The target was PepK, from Sulfolobaceae.

Target sequence: MEKGLESIIKKALLEILEIYFGNSKTEKDFDKIYEDVKDSFGYARLDNIRKQLGMTEEQFYGRFREHIMKNYELIQGGQEGMILHGVLYGIIKKR

Starting nanobody, numbered sequentially along the chain: QVQLQESGGGLVQPGGSLRLSCAASGSISSIHAFGWYRQPPGKQREWVATIFRDGAIMYADSVKGRFAISRDNAKNTVYLQMNDLKPEDTAVYYCNANEGRSNSWGQGTQVTVSS

Folding the sequences together gives this model.
Amino acid sequence: MEKGLESIIKKALLEILEIYFGNSKTEKDFDKIYEDVKDSFGYARLDNIRKQLGMTEEQFYGRFREHIMKNYELIQGGQEGMILHGVLYGIIKKR
Amino acid sequence: QVQLQESGGGLVQPGGSLRLSCAASGSISSIHAFGWYRQPPGKQREWVATIFRDGAIMYADSVKGRFAISRDNAKNTVYLQMNDLKPEDTAVYYCNANEGRSNSWGQGTQVTVSS
Repeated sequence: MEKGLESIIKKALLEILEIYFGNSKTEKDFDKIYEDVKDSFGYARLDNIRKQLGMTEEQFYGRFREHIMKNYELIQGGQEGMILHGVLYGIIKKR
Repeated sequence: QVQLQESGGGLVQPGGSLRLSCAASGSISSIHAFGWYRQPPGKQREWVATIFRDGAIMYADSVKGRFAISRDNAKNTVYLQMNDLKPEDTAVYYCNANEGRSNSWGQGTQVTVSS
């Protein structure tokens, strides 16, 4: 066994890496879901994107606030969203 | 710059229908979207529906399939047709006009759904 031990170590390392990076959603994941849920005019609800990513509100808005503000127009409305100056922005459209 | 006046609220039985109207006046050409919001008793104001200038329409999940937002450009009036009303639809309904960086609100109209 040298090959058997090396395989066990590689499998353990892959499992550890999956734990650290598993279920972590990226900006690319966000954009892909946006493309899936947007209407024919390009409008999408942030709560729909969050739910399809399987994230809580705290996780989603904490993770993606900067990405949303940089790459999307924020539009008043929706059932949940980002609150800026007392206004709920829960609808987005790609810039 | 935009004035909004809601009408059409009232008392209705469960399963009934009601049509709300929102008459807009003033600087109407600056409006990018009209919306309906509602405030149930003891709760925060919540979004119901939006109609955009380009024709897009969006609804809250709880009203989709039962409510219909529409616009009559000749009358500068936005409507909310409410069908299959439920007690949880009881609220003060507000019209909103989005003018880009600012928005205008009506005074609200009471809708009560009770047997």

All structures and binding effects described here were predicted by computation, not measured.

## Step 1

Phe52Asp and Asp54Glu in the binder's CDR2, with Asn98Val in CDR3, were predicted to strongly disfavor binding. Phe52 had rested against target Tyr43, Ile75 and Ile91, and Asp54 had hydrogen-bonded to target Tyr43. The variant could not be placed reliably, so its contacts were unknown, but a carboxylate plausibly suited that hydrophobic patch poorly.

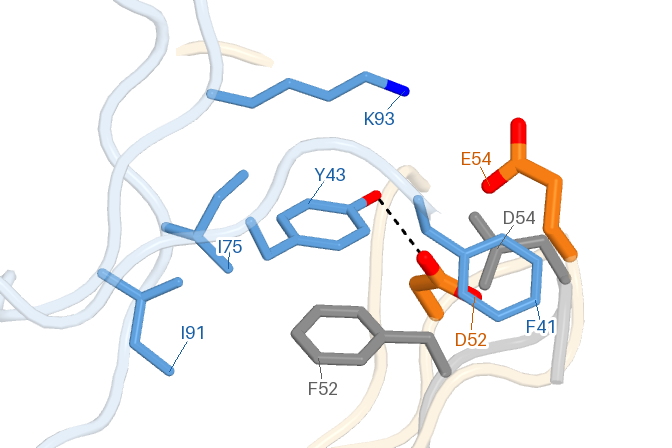
Phe52Asp and Asp54Glu near target Tyr43, Ile75 and Ile91, with old side chains gray, new ones orange and target residues blue. Here and below, any dashes link polar atoms that lie close in one sampled model; only those that persist from model to model count as bonds in the text.

## Step 2

Applied to the parent, still the starting design, Asp54Met, Met58Phe and Asn98Leu greatly weakened predicted binding. Met54 still touched target Phe41 but gave up the hydrogen bond and packing with target Tyr43. Phe58 kept most of methionine's contacts, and Leu98 settled against target Gln76. The added hydrophobic bulk apparently could not replace the polar contact.

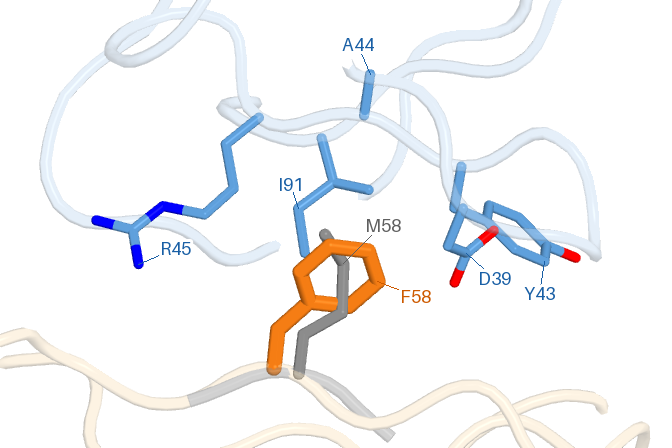
Met58Phe beside target Tyr43, Arg45 and Ile91.

## Step 3

With Ile28Phe, Ala33Pro and Phe34Asn in CDR1, the binder was expected to grip far more loosely than the parent. None of the old residues had held a steady target contact, and no dependable pose emerged. The damage may have been internal: proline restricts the backbone, and position 34 usually points into a nanobody's core.

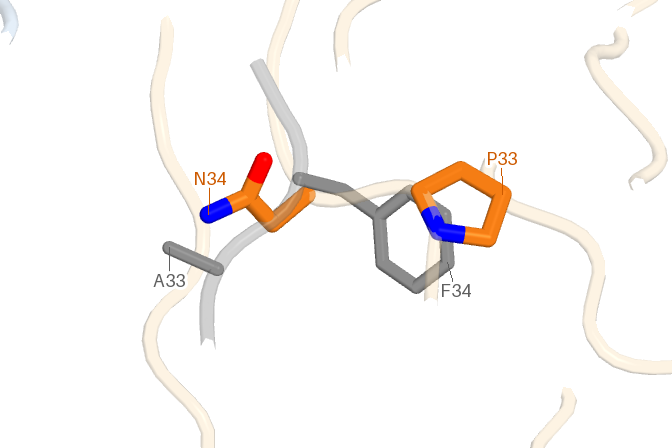
Phe34Asn and Ala33Pro, with the variant laid onto the parent's pose and no target residue close enough to draw.

## Step 4

Met58Leu in CDR2, with Glu99Leu and Ser102Arg in CDR3, had a neutral predicted influence on binding. Leu58 kept the contact with target Ile91 but lost those with target Tyr43, Ala44 and Arg45, suggesting that methionine's longer reach was dispensable. Positions 99 and 102 made no steady contact before or after.

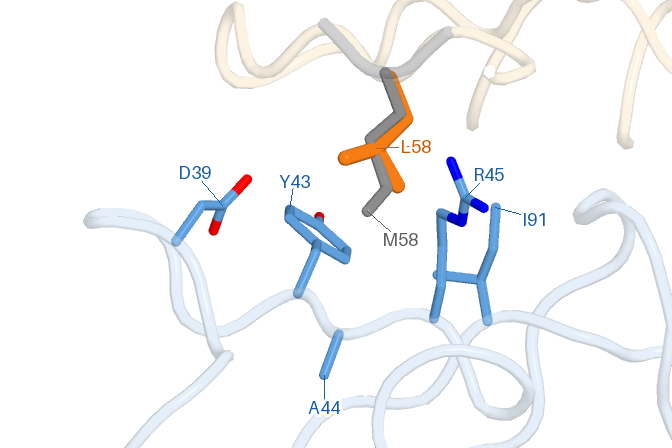
Met58Leu beside target Tyr43, Ala44, Arg45 and Ile91.

## Step 5

Applied to the parent, Asp54Gln, Gly55Leu and Asn96Ser disfavored binding in the model. Gln54 still hydrogen-bonded to target Tyr43 but no longer packed against it. The faint contacts of Gly55 with target Phe41 and of Asn96 with target Gln76 disappeared. Losing a charge, or a flexible glycine in the CDR2 turn, may have contributed.

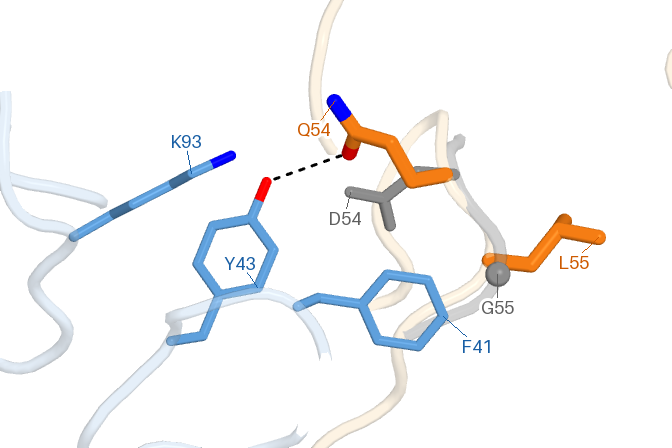
Asp54Gln and Gly55Leu near target Phe41, Tyr43 and Lys93.

## Step 6

Once Ala56Gly, Met58Leu and Asn103Gly were made, the binder was predicted to grip more tightly than the parent. Gly56 only brushed target Phe41 and Tyr43, where alanine had packed, and Gly103 lost a faint contact with target Gln76. Leu58 lay against target Tyr43 and Ile91, and framework Trp47 now reached that isoleucine too.

Met58Leu had appeared in a neutral variant, so the glycines may have helped the loops settle, though no substitution was tested alone. All three were carried into the new parent.

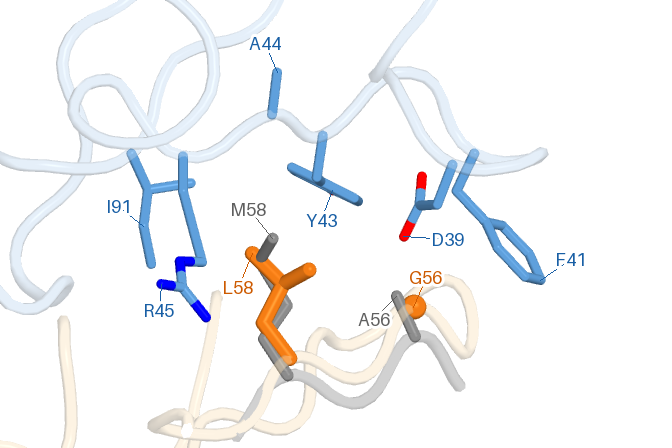
Met58Leu and Ala56Gly near target Phe41, Tyr43 and Ile91.

## Step 7

Phe52Leu, Asp54Tyr and Tyr59Arg, all in CDR2, were computed to disfavor binding heavily. In the parent, Asp54 had both hydrogen-bonded to target Tyr43 and formed a salt bridge with target Lys93; tyrosine did neither. Leu52 kept only target Tyr43, and Arg59 lost the backbone hydrogen bond to target Arg45. The binder shifted, and new contacts with target Gln76 apparently did not compensate.

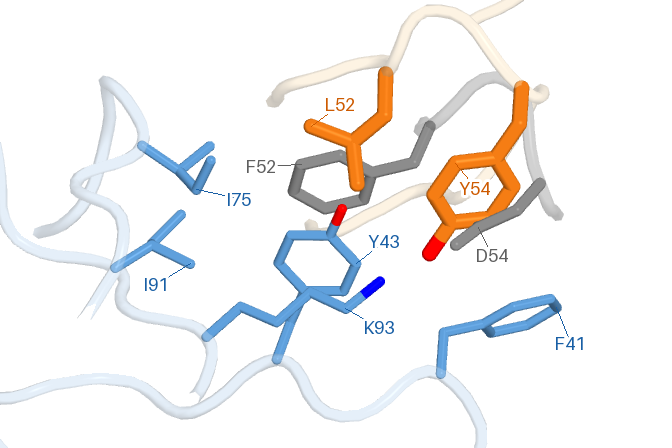
Asp54Tyr and Phe52Leu near target Tyr43, Ile75, Ile91 and Lys93.

## Step 8

Applied to the parent, Ile31Phe, Ala33Ser and Phe52Val favored predicted binding. Where alanine had made no steady contact, Ser33 hydrogen-bonded to target Gln76 through both backbone and side chain. Binder Tyr37 also bonded to that glutamine, and Thr50 to its backbone. Val52 touched only target Tyr43, while binder His32 took up packing against target Ile75. Phe31 stayed off the target.

The smaller valine may have let CDR1 approach the glutamine, whose amide can both donate and accept hydrogen bonds. This variant became the parent.

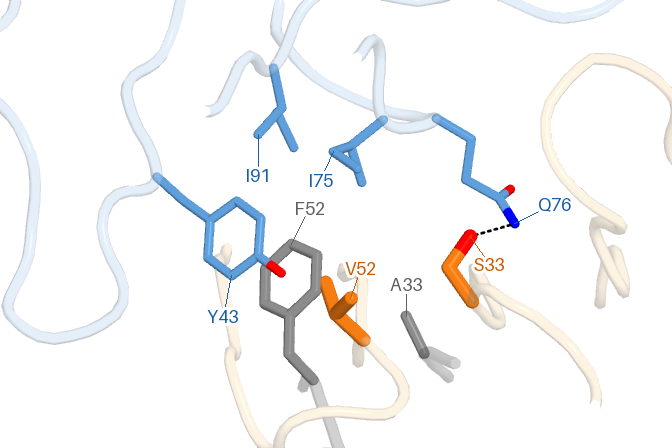
Phe52Val and Ala33Ser near target Tyr43, Ile75 and Gln76.

## Step 9

With His32Asn, Arg101Gly and Ser102Arg, the binder was expected to grip about as tightly as the parent, which was retained. Asn32 lost histidine's hydrogen bond to target Glu73. Gly101 kept the backbone hydrogen bond to target Tyr89 while removing a positive charge near target Arg95, and Arg102 only skimmed the surface. Either these effects were small or they cancelled.

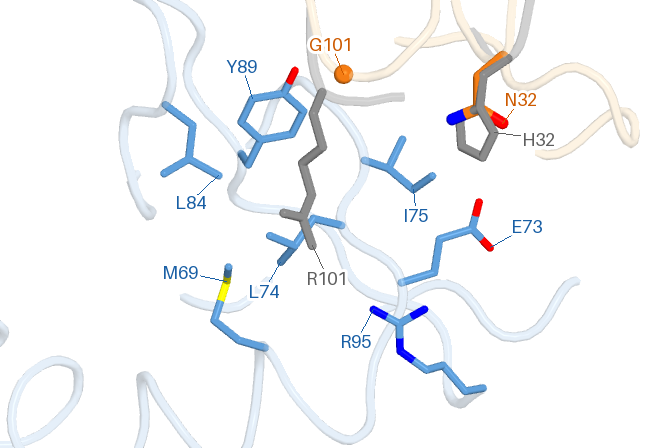
Arg101Gly and His32Asn near target Glu73, Ile75, Tyr89 and Arg95.

## Step 10

Ser33Asn and Phe34Met in CDR1, with Arg101Gly in CDR3, were predicted to disfavor binding. Asn33 leaned on target Ile75 and lost serine's hydrogen bonds to target Gln76, and Met34 made no steady contact. This time Gly101 also lost its bond to target Tyr89. Since Arg101Gly had been tolerated in step 9, the CDR1 changes were the likelier cause.

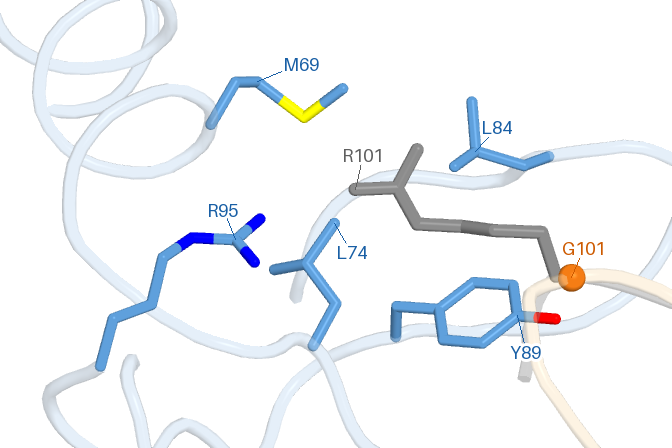
Arg101Gly near target Met69, Tyr89 and Arg95.

## Step 11

Applied to the parent, Gly35Leu, Gly56Tyr and Arg101Lys sharply weakened modelled binding. Gly35 had sat just beside target Gln76, Gly56 beside target Phe41 and Tyr43, and the Arg101 backbone had bonded to target Tyr89. No trustworthy pose was found. Crowding at the former glycines seemed more plausible than harm from the conservative lysine.

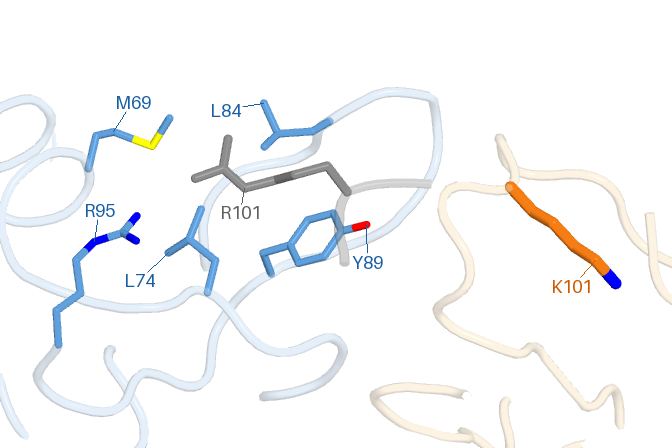
Arg101Lys near target Tyr89 and Arg95, with the variant laid onto the parent's pose.

## Step 12

Once Ser33Asn, Asn98Gln and Gly103Ala were made, the predicted grip was looser than the parent's. Asn33 kept the backbone hydrogen bond to target Gln76 but not the side-chain one. The longer Gln98 traded a hydrogen bond with target Tyr89 for bonds to the backbone of target Leu74 and Gln76, while Ala103 made only glancing contacts. Together with step 10, this suggested that serine fitted position 33 better than the larger amide.

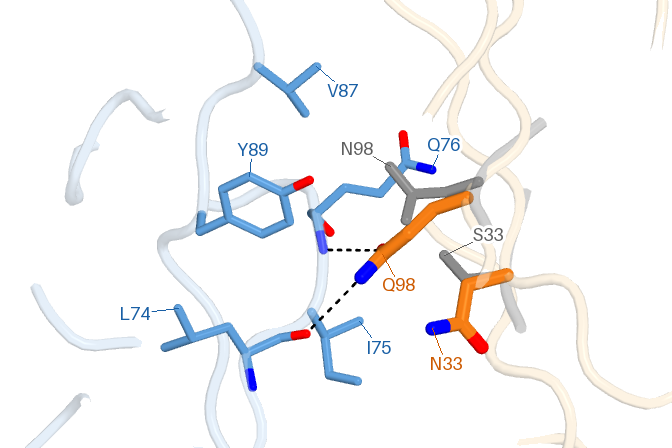
Asn98Gln and Ser33Asn near target Leu74, Gln76 and Tyr89.

## Step 13

Asp54Tyr in CDR2, with Asn98Ala and Gly103Phe in CDR3, strongly disfavored binding in the prediction. Tyr54 lost aspartate's hold on target Tyr43 and Lys93, and Ala98 could not hydrogen-bond to target Tyr89. Phe103 gained packing against target His85, Val87 and Tyr89, but the backbones of binder Ser33 and Asn96 let go of target Gln76. Hydrophobic contact again seemed a poor trade for polar anchors.

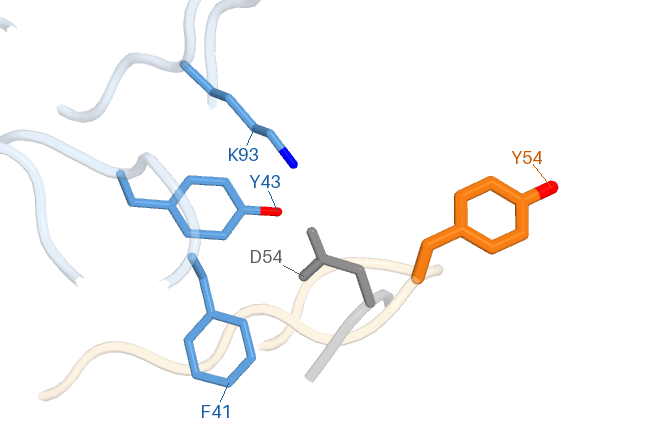
Asp54Tyr near target Phe41, Tyr43 and Lys93.

## Step 14

Applied to the parent, Gly35Ser, Ile57His and Ala97Pro were expected to weaken binding greatly. Before and after, positions 35 and 97 only grazed target Gln76, and position 57 target Asp39. Yet the pose moved, and binder Ser33 and Tyr37 lost their hydrogen bonds to the glutamine. An added side chain or a rigid proline so close to it may have displaced the binder.

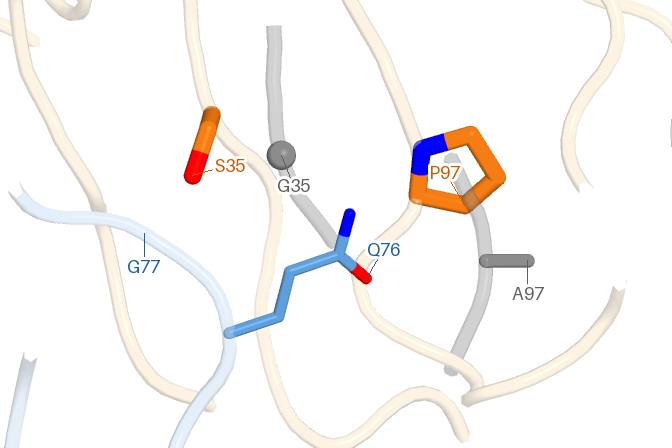
Gly35Ser and Ala97Pro beside target Gln76 and Gly77.

## Step 15

With His32Phe, Gly56Met and Asn98Val, the binder was modelled to grip more loosely than the parent. Phe32 stayed against target Ile75 but could not hydrogen-bond to target Glu73, and Val98 left target Tyr89 for Gln76. Met56 packed against target Phe41 and Tyr43, yet binder Leu58 lost that tyrosine and the Ser33 backbone lost its bond to target Gln76. The missing hydrogen bonds probably outweighed the new packing.

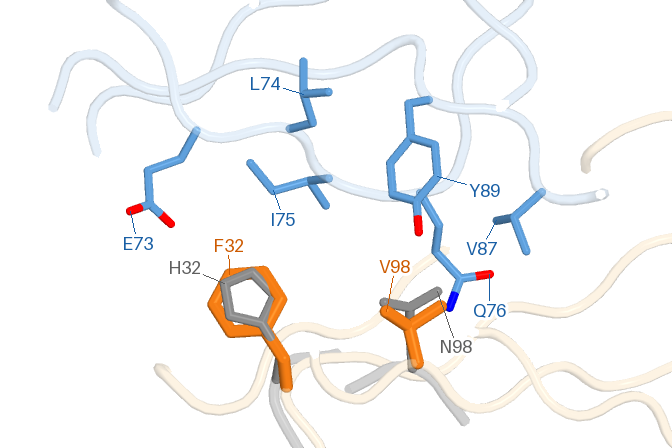
His32Phe and Asn98Val near target Glu73, Ile75, Gln76 and Tyr89.

## Step 16

Val52Leu and Asp54Glu in CDR2, with Asn96Ser in CDR3, were predicted to disfavor binding severely. Leu52 added contact with target Ile75, and Glu54 preserved the polar bonds to target Tyr43 and Lys93, though not the packing on the tyrosine. Ser96 lost Asn96's contacts with target Gln76, as binder Ser33 and Tyr37 lost their bonds to it. That loss around the glutamine was the likeliest explanation.

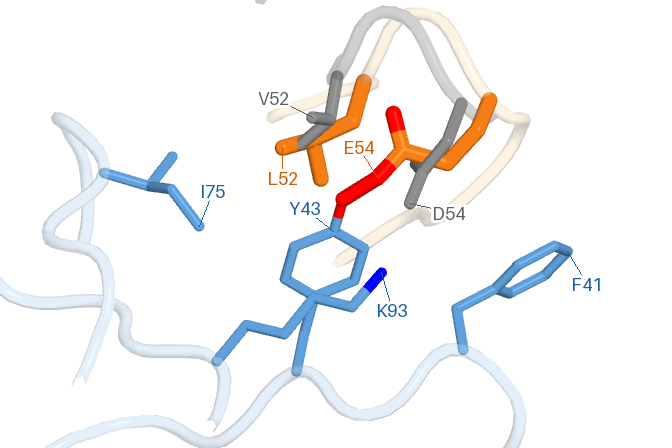
Asp54Glu and Val52Leu near target Tyr43, Ile75 and Lys93.

## Step 17

Applied to the parent, Gly56Leu, Leu58Tyr and Tyr59Asn caused a large drop in computed binding. Leu56 packed against target Phe41 and Tyr43, but Tyr58 kept only target Ile91, and Asn59 lost a faint contact with target Arg45. Binder Asp61 also lost its salt bridge to that arginine, and Ser33 its backbone bond to target Gln76. Extra bulk in CDR2 may have unseated these more distant contacts.

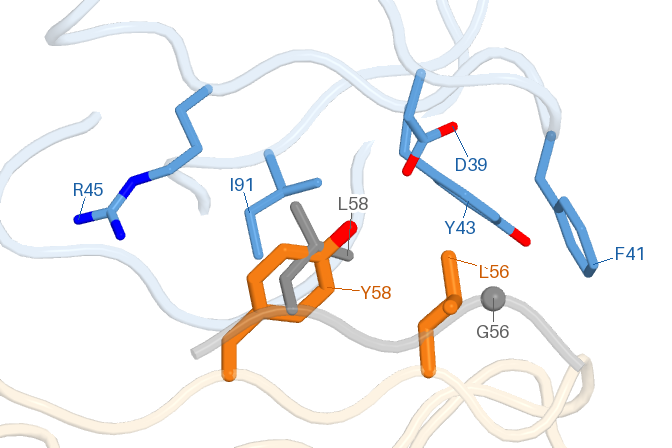
Leu58Tyr and Gly56Leu near target Phe41, Tyr43, Arg45 and Ile91.

## Step 18

Once Leu58Gln, Asn96Ala and Gly103Lys were made, the expected grip was looser than the parent's. Gln58 kept leucine's packing and added hydrogen bonds to target Asp39 and the backbone of target Tyr43. Lys103 bonded to target Gln76, but Ala96 lost contact with it, and the bonds from binder Ser33 and Tyr37 disappeared. As in step 16, replacing Asn96 coincided with the loss of that network.

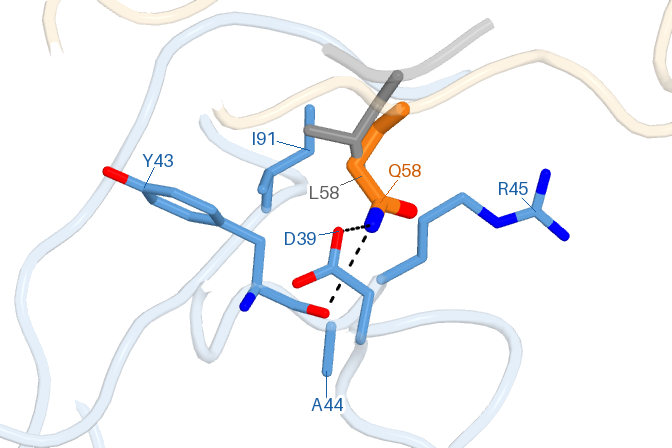
Leu58Gln near target Asp39, Tyr43 and Ile91.

## What the predictions favor

The best design came from step 8 and carried Ile31Phe, Ala33Ser, Phe52Val, Ala56Gly, Met58Leu and Asn103Gly. Its interface was confidently modelled, and its predicted binding was far better than the starting design's.

Final sequence: QVQLQESGGGLVQPGGSLRLSCAASGSISSFHSFGWYRQPPGKQREWVATIVRDGGILYADSVKGRFAISRDNAKNTVYLQMNDLKPEDTAVYYCNANEGRSGSWGQGTQVTVSS

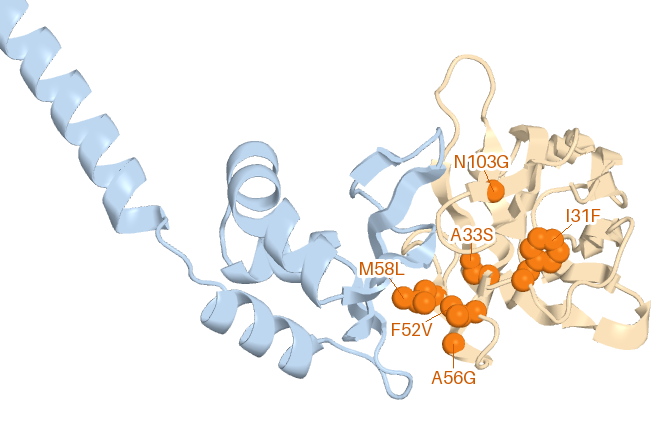
The whole final complex, with the target pale blue, the binder pale orange and side chains that differ from the start as orange spheres.

Because substitutions came in groups, individual preferences remain inferences. Above all, the predictions favor surrounding target Gln76 with hydrogen-bonding partners: a small serine at binder position 33, supported by Tyr37, Thr50 and Asn96.

On the target's Tyr43 and Ile91, they favor modest aliphatic side chains, binder Val52 and Leu58, alongside framework Trp47. A short acid at position 54 serves target Tyr43 and Lys93, and binder Asp61 pairs with target Arg45. Binder Asn98 and the backbone at 101 hold target Tyr89, while His32 meets target Glu73 and Ile75, although the His32 and Arg101 side chains appeared replaceable together.

The predictions argue against enlarging the binder's glycines at 35, 56 and 103, introducing proline at 33 or 97, and replacing Asp54 or Asn96. Extra contacts elsewhere did not improve predicted binding when the hydrogen bonds around target Gln76 were lost.